# Tuning a minibinder against a Chloroflexota core-binding domain protein

The binder covered one face of a helix and several loop residues on its target, a core-binding (CB) domain-containing protein from Chloroflexota. This surface mixed nonpolar and charged side chains and included a tryptophan and a leucine at the end of the chain.

Target sequence: MTTSEDDAIYEARALLGEYEQFLSGKAQGTMDAYLRTVRHLIGWVAQRIGNERQFQPAQLTQVTVELYLVHLEQEGLSLNHRARVKSTISNFANFLIEEKGLLQRNPTRGINLPPVPQIASGELSEDSCGSTGGMAPCWL

Starting binder, 91 residues: SEEEVERLARKKAEEILRMVREGELDDAQLEMFKGIKAYLRSGDREFKRIVKRVLELIIEEAKREGNKAAVNLFKELYIFFKEQSKFLEAQ

Co-folded model of the target and the binder:
Amino acid sequence: MTTSEDDAIYEARALLGEYEQFLSGKAQGTMDAYLRTVRHLIGWVAQRIGNERQFQPAQLTQVTVELYLVHLEQEGLSLNHRARVKSTISNFANFLIEEKGLLQRNPTRGINLPPVPQIASGELSEDSCGSTGGMAPCWL
Amino acid sequence: SEEEVERLARKKAEEILRMVREGELDDAQLEMFKGIKAYLRSGDREFKRIVKRVLELIIEEAKREGNKAAVNLFKELYIFFKEQSKFLEAQ
């Protein structure tokens, strides 16, 4: 963890305290796990290009969360663990939307895990359109 | 061919840049991310060249327009693309 990650987590202490209160109906172990995940996310987001070593709730976009989940996969976290992280981020996003008004849309709604294709014959459906030339997938 | 790569890349980059100019930066970022994922699923080298060139064109134009937010977001996607490409090719 770098100095700017620690700084971003520290600067978010008031927000994290409010989030902890939001979690108060959950078991302590669950609350602790959620808070650890959100602190790690905040530190990681602050390190992204252009975030100026700060975390702002509006930075929680679908792409940012997908990049974070890929990062966790590369760190070796299991699919089940990453699914729990996605669920925790969804919970935090709902807090930001419902209680704080600091975020407009839950960024996890469009994310599927695992991010690698799961459909056998249709695993390339989005990029397997009958495009001319065969090298210009549907995206083009 | 290099000419076809450039043509396809310029067409897609302009599509994404229109989103950026309309203030739909999140949608623009997501559209680019979909292209990166499509490359990673296919592993096709010509498609890799197209995706790389689209990212370069968007970043160049965003810099020219002084759009720092767009430059930063697409640079992050470029780094992600480069990192994932290395992982894919090492397999």
């Amino acid at each position: 963890m770098t100095t700017s990650e620690d700084d971003a987590i520290y600067e978010a202490r008031a927000l994290l305290g409010e989030y902890e209160q939001f979690l108060s109906g959950k078991a302590q172990g669950t609350m602790d796990a959620y808070l650890r995940t959100v602190r790690h996310l905040i530190g990681w987001v602050a390190q992204r290009i252009g975030n100026e070593r700060q975390f702002q709730p509006a930075q929680l976009t679908q792409v940012t969360v997908e990049l974070y989940l890929v990062h966790l996969e590369q760190e070796g976290l299991s699919l089940n663990h990453r699914a729990r992280v996605k669920s925790t981020i969804s919970n935090f996003a709902n807090f930001l939307i419902e209680e704080k008004g600091l975020l407009q849309r839950n960024p996890t709604r469009g994310i599927n895990l695992p991010p690698v294709p799961q459909i056998a014959s249709g695993e390339l459906s989005e990029d397997s359109c009958g495009s001319t030339g065969g090298m210009a997938p549907c995206w083009l | 061919s290099e000419e076809e790569v450039e043509r396809l890349a310029r067409k897609k980059a302009e599509e994404i840049l229109r989103m950026v100019r309309e203030g739909e930066l999140d949608d623009a970022q997501l559209e680019m991310f979909k292209g990166i994922k499509a490359y990673l699923r296919s592993g096709d080298r010509e498609f890799k060249r197209i995706v790389k060139r689209v990212l370069e064109l968007i970043i160049e134009e965003a810099k020219r327009e002084g759009n720092k937010a767009a430059v930063n977001l697409f640079k992050e996607l470029y780094i992600f693309f480069k990192e994932q490409s290395k992982f894919l090719e090492a397999q």

Every structure and every effect on binding was computed by prediction, and none was measured.

At the start, binder helices 2 and 4 lay against target Val63, Glu66, Leu67 and Val70, with helix 4 also reaching the target loop from Arg48 to Gly50. Helices 1, 2 and 3 gathered around target Trp139. Each step altered the best design so far, called the reference.

## Step 1: K75L/F87I

For K75L/F87I, predicted binding was higher. In binder helix 4, Lys75 had grazed target Ile49, whereas Leu75 rested against it, plausibly a better nonpolar match. Binder Ile87 brushed target Gln74, where Phe87 had lacked a steady partner. Neither substitution was tested alone, and both were carried forward.

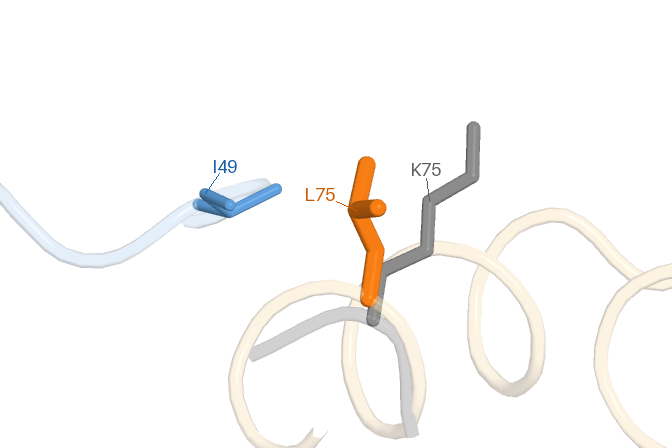
K75L beside target Ile49, with the old side chain gray, the new one orange and the target blue. Each close-up shows one of several predicted models, with close polar atoms joined by dashes; the text follows the consensus of the predictions, so the two can differ.

## Step 2: L30Y/F47Y

With L30Y/F47Y in place, the binder was predicted to underperform the reference. Binder Tyr30 kept leucine's contacts with target Gln62 and Val63. In helix 3, Tyr47 retained target Trp139 and Leu140 but lost Ala136, and binder Glu31 lost a hydrogen bond to Trp139. The larger, more polar side chains may have disturbed the fit around that tryptophan.

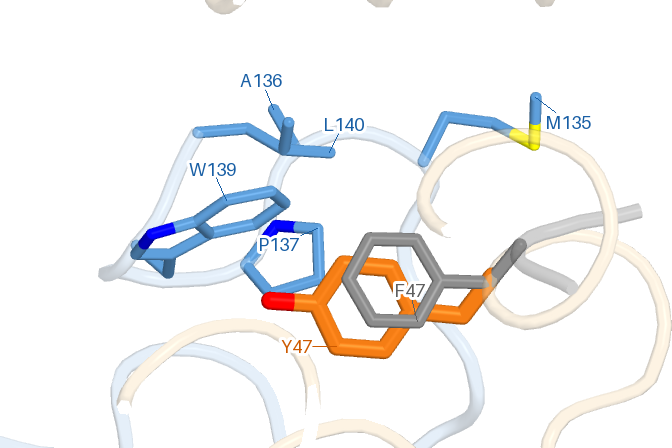
F47Y near target Ala136, Trp139 and Leu140.

## Step 3: D26E/L73M

Against the reference, D26E/L73M was predicted to give a better binder. In helix 2, Asp26 had only skimmed target Thr61, while Glu26 settled against it, perhaps through its extra methylene. Binder position 73 had no steady target contact as leucine or methionine, although an indirect contribution remained possible. Binder Leu40 lost target Val116. Both substitutions joined the reference.

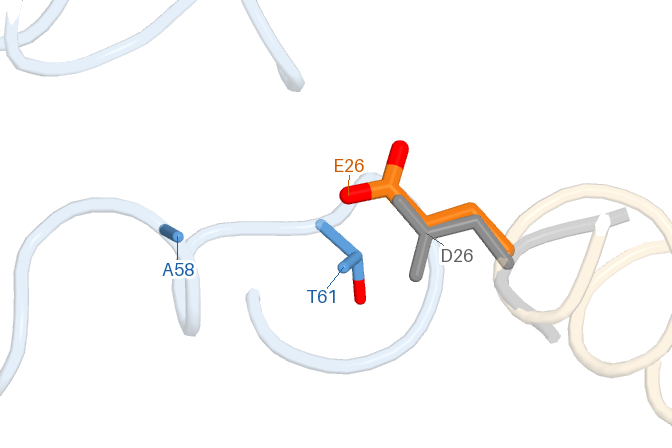
D26E near target Ala58 and Thr61.

## Step 4: E26V/E76M

The expected effect of E26V/E76M was weaker binding. Binder Val26 still met target Thr61, and Met76 kept target Arg48 and Leu67 while adding Thr64. However, methionine removed a negative charge beside that arginine, a possible cost. Elsewhere, binder Leu77 gained target Val63, but binder Lys37 lost its salt bridge to target Glu66, and binder Val51 left target Trp139.

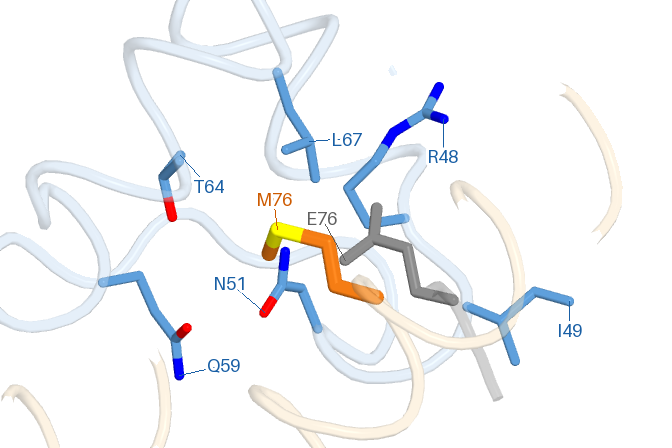
E76M among target Arg48, Thr64 and Leu67.

## Step 5: M32W/I50V

M32W/I50V rendered the binder far less potent in the prediction. Binder positions 32 and 50 still touched target Trp139 and Leu140, respectively, and binder Lys12 and Glu46 gained target Leu140 and Met135. These contacts did not explain the drop, although a bulky Trp32 might have crowded the site.

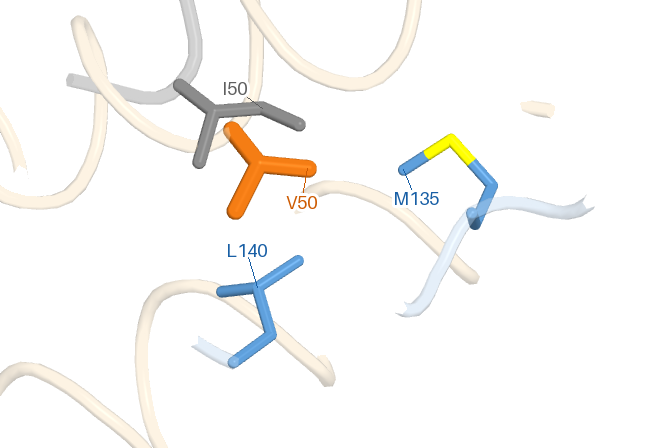
I50V near target Met135 and Leu140.

## Step 6: L30I/R41I

For L30I/R41I, modelled binding held about steady. In helix 2, Ile30 loosened leucine's contact with target Val63, while Ile41 found target Pro117 and Leu124, where arginine had no steady partner. The binder also gained contact with target Val116 and Ile49, but its Glu76 left target Leu67. Gains and losses may have cancelled, and the reference stood.

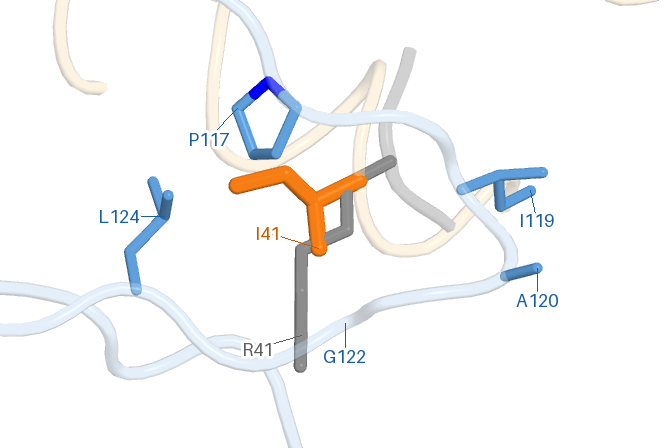
R41I near target Pro117 and Leu124.

## Step 7: F33L/F80L

With F33L/F80L, the binder fell far short of the reference in predicted binding. Its Phe33 had spanned target Val63, Glu66 and Leu67, but Leu33 merely grazed that helix. Binder Leu80 kept target Leu67 and lost Val70, and contacts with target Thr61 and Gly50 also disappeared. Leucine, though nonpolar, probably lacked the reach and breadth of the rings.

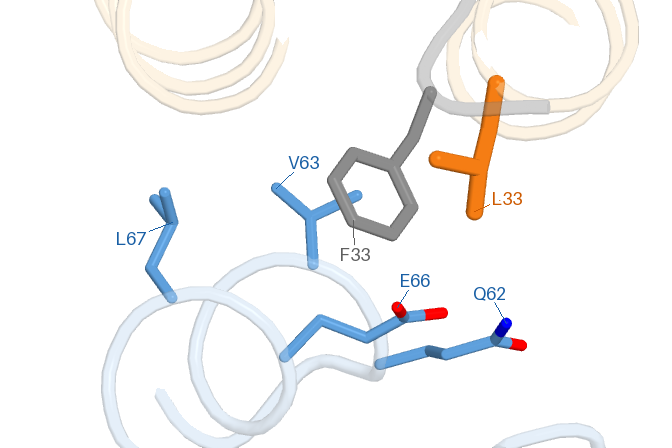
F33L against target Gln62, Val63, Glu66 and Leu67.

## Step 8: I50V/F80I

Compared with the reference, I50V/F80I was predicted to leave a much poorer binder. Its shorter Val50 scarcely reached target Leu140, which binder Lys12 now touched. Binder Ile80 kept target Leu67 but lost Val70, and binder Glu76 left Leu67. A smaller side chain again seemed unable to bridge neighbouring turns of the target helix.

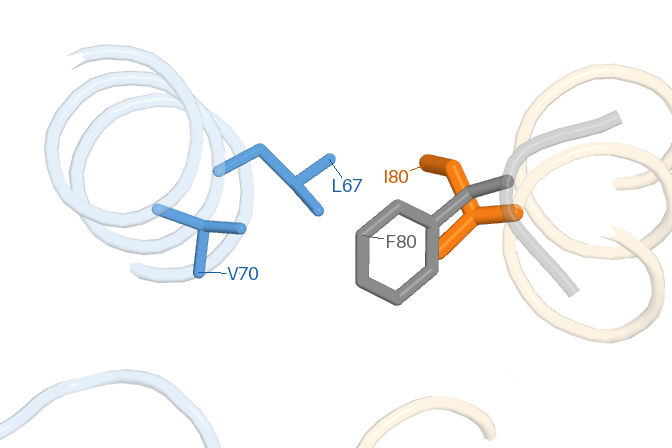
F80I beside target Leu67 and Val70.

## Step 9: K37V/R41K

The computed effect of K37V/R41K was binding neither clearly stronger nor weaker, so the reference stayed. In helix 2, Val37 gave up the salt bridge to target Glu66, Lys41 brushed target Glu123 to Ser125, and Phe33 lost target Leu67. The bridge therefore seemed dispensable here, as ion pairs exposed to water often are.

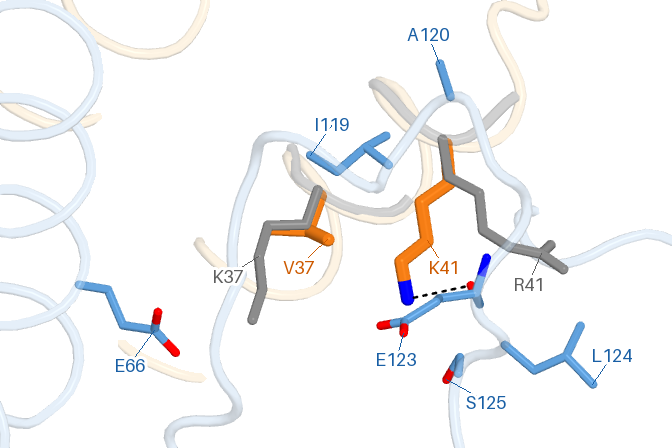
K37V and R41K with target Glu66, Glu123, Leu124 and Ser125.

## Step 10: N72E/F80Y

N72E/F80Y made the binder less potent, as modelled. In helix 4, Glu72 kept asparagine's contacts with target Ile49 and Gly50, while Tyr80 held target Leu67 but lost Val70. An aromatic ring alone was apparently insufficient to keep that contact, though the new charge at binder position 72 could also have hurt.

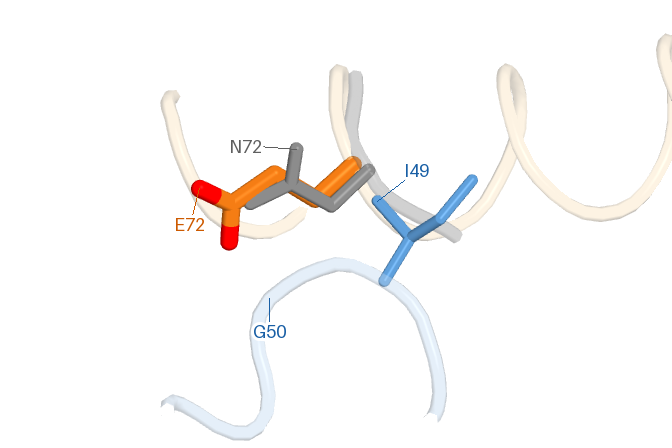
N72E beside target Ile49 and Gly50.

## Step 11: Q29R/E76Q

For Q29R/E76Q, predicted binding was far lower. Binder Gln29 had hydrogen-bonded to target Thr61 and leaned on Val63, while binder Glu76 had lain against target Arg48 and Leu67. The variant could not be placed reliably, so its contacts were unknown. Both substitutions made the binder more positive, perhaps unfavourably near the target's arginine.

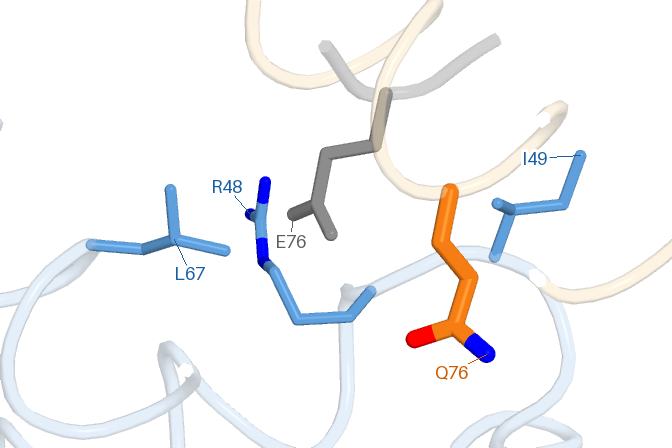
E76Q near target Arg48, Ile49 and Leu67.

## Step 12: K34H/F80L

With K34H/F80L in place, the binder was predicted to trail the reference badly. Its His34, like the lysine, hardly touched target Trp139. Binder Leu80 again lost target Val70, and binder Phe33 slipped off target Leu67, although binder Lys12 gained target Leu140. The missing ring was the likelier cause.

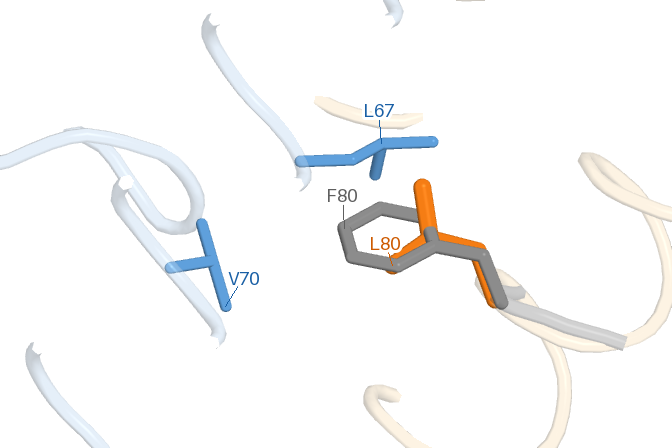
F80L beside target Leu67 and Val70.

## Step 13: Q29R/K37N

Against the reference, Q29R/K37N was predicted to give a far poorer binder. It replaced the helix 2 partners of target Thr61 and Glu66, and no trustworthy arrangement of the complex emerged. Because losing the salt bridge had been tolerated in step 9, suspicion fell on the long, charged Arg29, though it was never tested alone.

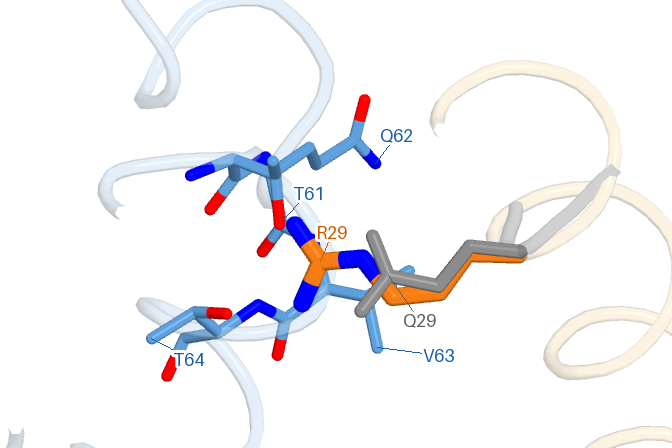
Q29R, laid onto the earlier design's pose, near target Thr61 and Val63.

## Step 14: F33R/G35M

The expected effect of F33R/G35M was much weaker binding, and the variant's placement was uncertain. Arginine put a charge where binder Phe33 had covered target Val63 and Leu67. Methionine added bulk where binder Gly35 had just reached target Trp139. Either could plausibly have unseated helix 2.

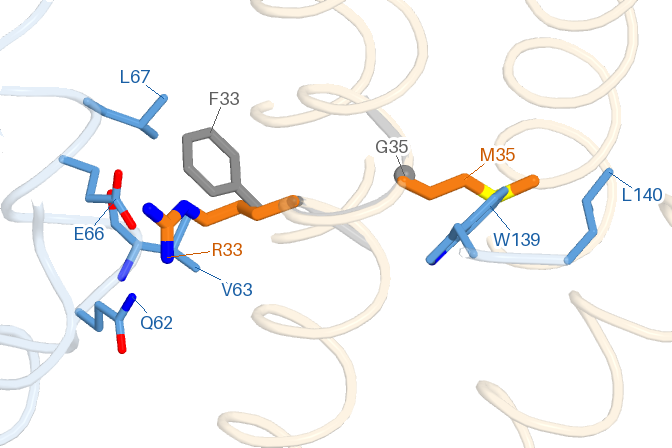
F33R and G35M, laid onto the earlier design's pose, near target Val63, Leu67 and Trp139.

## Step 15: F47L/I87K

F47L/I87K left the binder's predicted potency about the same and was not kept. Binder Leu47 retained target Trp139 and traded Leu140 for Ala136, while binder Val54 lost Trp139. Binder Lys87 brushed target Gln74 as isoleucine had. Both positions seemed to allow some latitude.

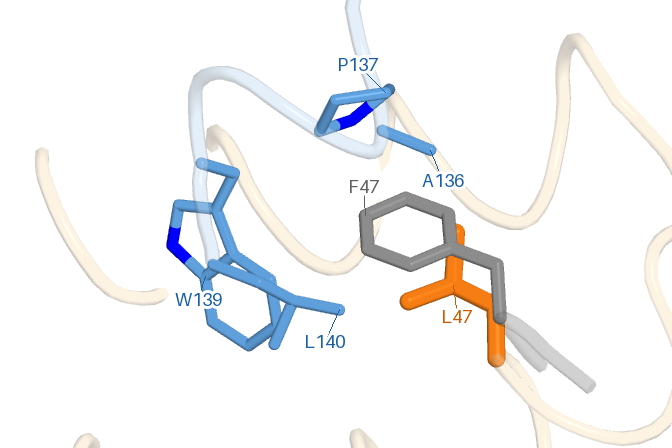
F47L near target Ala136, Trp139 and Leu140.

## Step 16: I50V/I79V

For I50V/I79V, computed binding was roughly steady, and the reference remained. Binder Val50 drew back from target Leu140, and position 79 still only grazed target Ile49. Binder Leu75 gained Ile49, and binder Gln84 hydrogen-bonded to target Gln74. This tolerance suggested that M32W and F80I, more than I50V, lay behind the drops in steps 5 and 8.

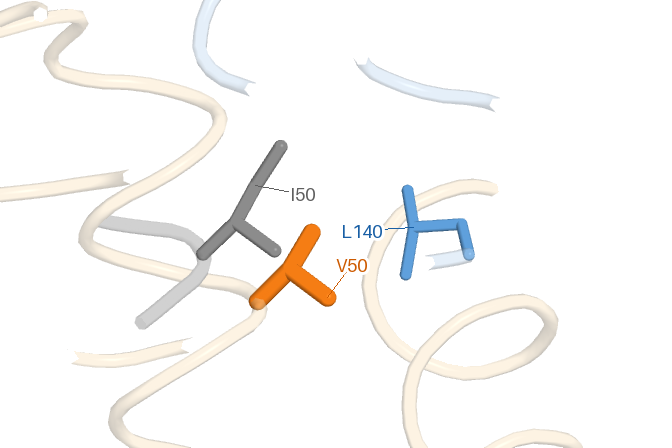
I50V beside target Leu140.

## What the target wanted

The best design came from step 3 and carried D26E/L73M/K75L/F87I. It was predicted to bind far better than the start, with a confidently modelled interface.

Final binder: SEEEVERLARKKAEEILRMVREGELEDAQLEMFKGIKAYLRSGDREFKRIVKRVLELIIEEAKREGNKAAVNMFLELYIFFKEQSKILEAQ

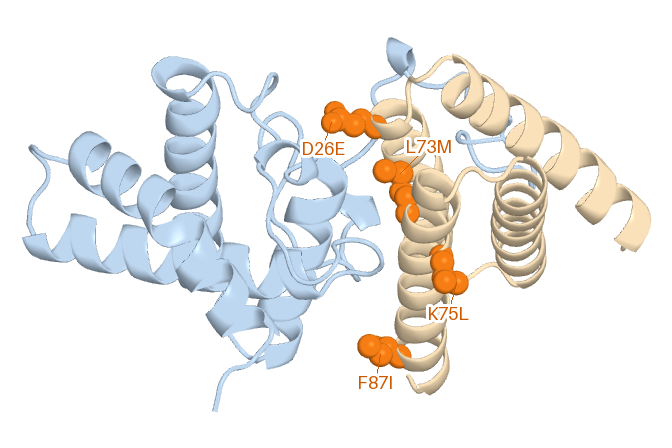
The final complex, with the target pale blue, the binder pale orange and side chains that differ from the start as orange spheres.

The predictions favoured phenylalanine at binder positions 33 and 80, covering target Val63, Leu67 and Val70. Around target Trp139 and Leu140, they favoured a nonpolar lining from binder Met32 and positions 47, 50, 51 and 54, with hydrogen bonds from binder Lys12 and Glu31. Modest trimming at 47 or 50 was tolerated. At the edges, the favoured design set its Glu26 and Gln29 against target Thr61, its Leu75 near target Ile49, and its Glu76 beside target Arg48.

Since substitutions came in pairs, single-position lessons remained inferences. With that caveat, the predictions argued against shrinking either of the binder's rings at 33 and 80 or making it polar, adding bulk at 32, placing arginine at 29, and removing the negative charge at 76.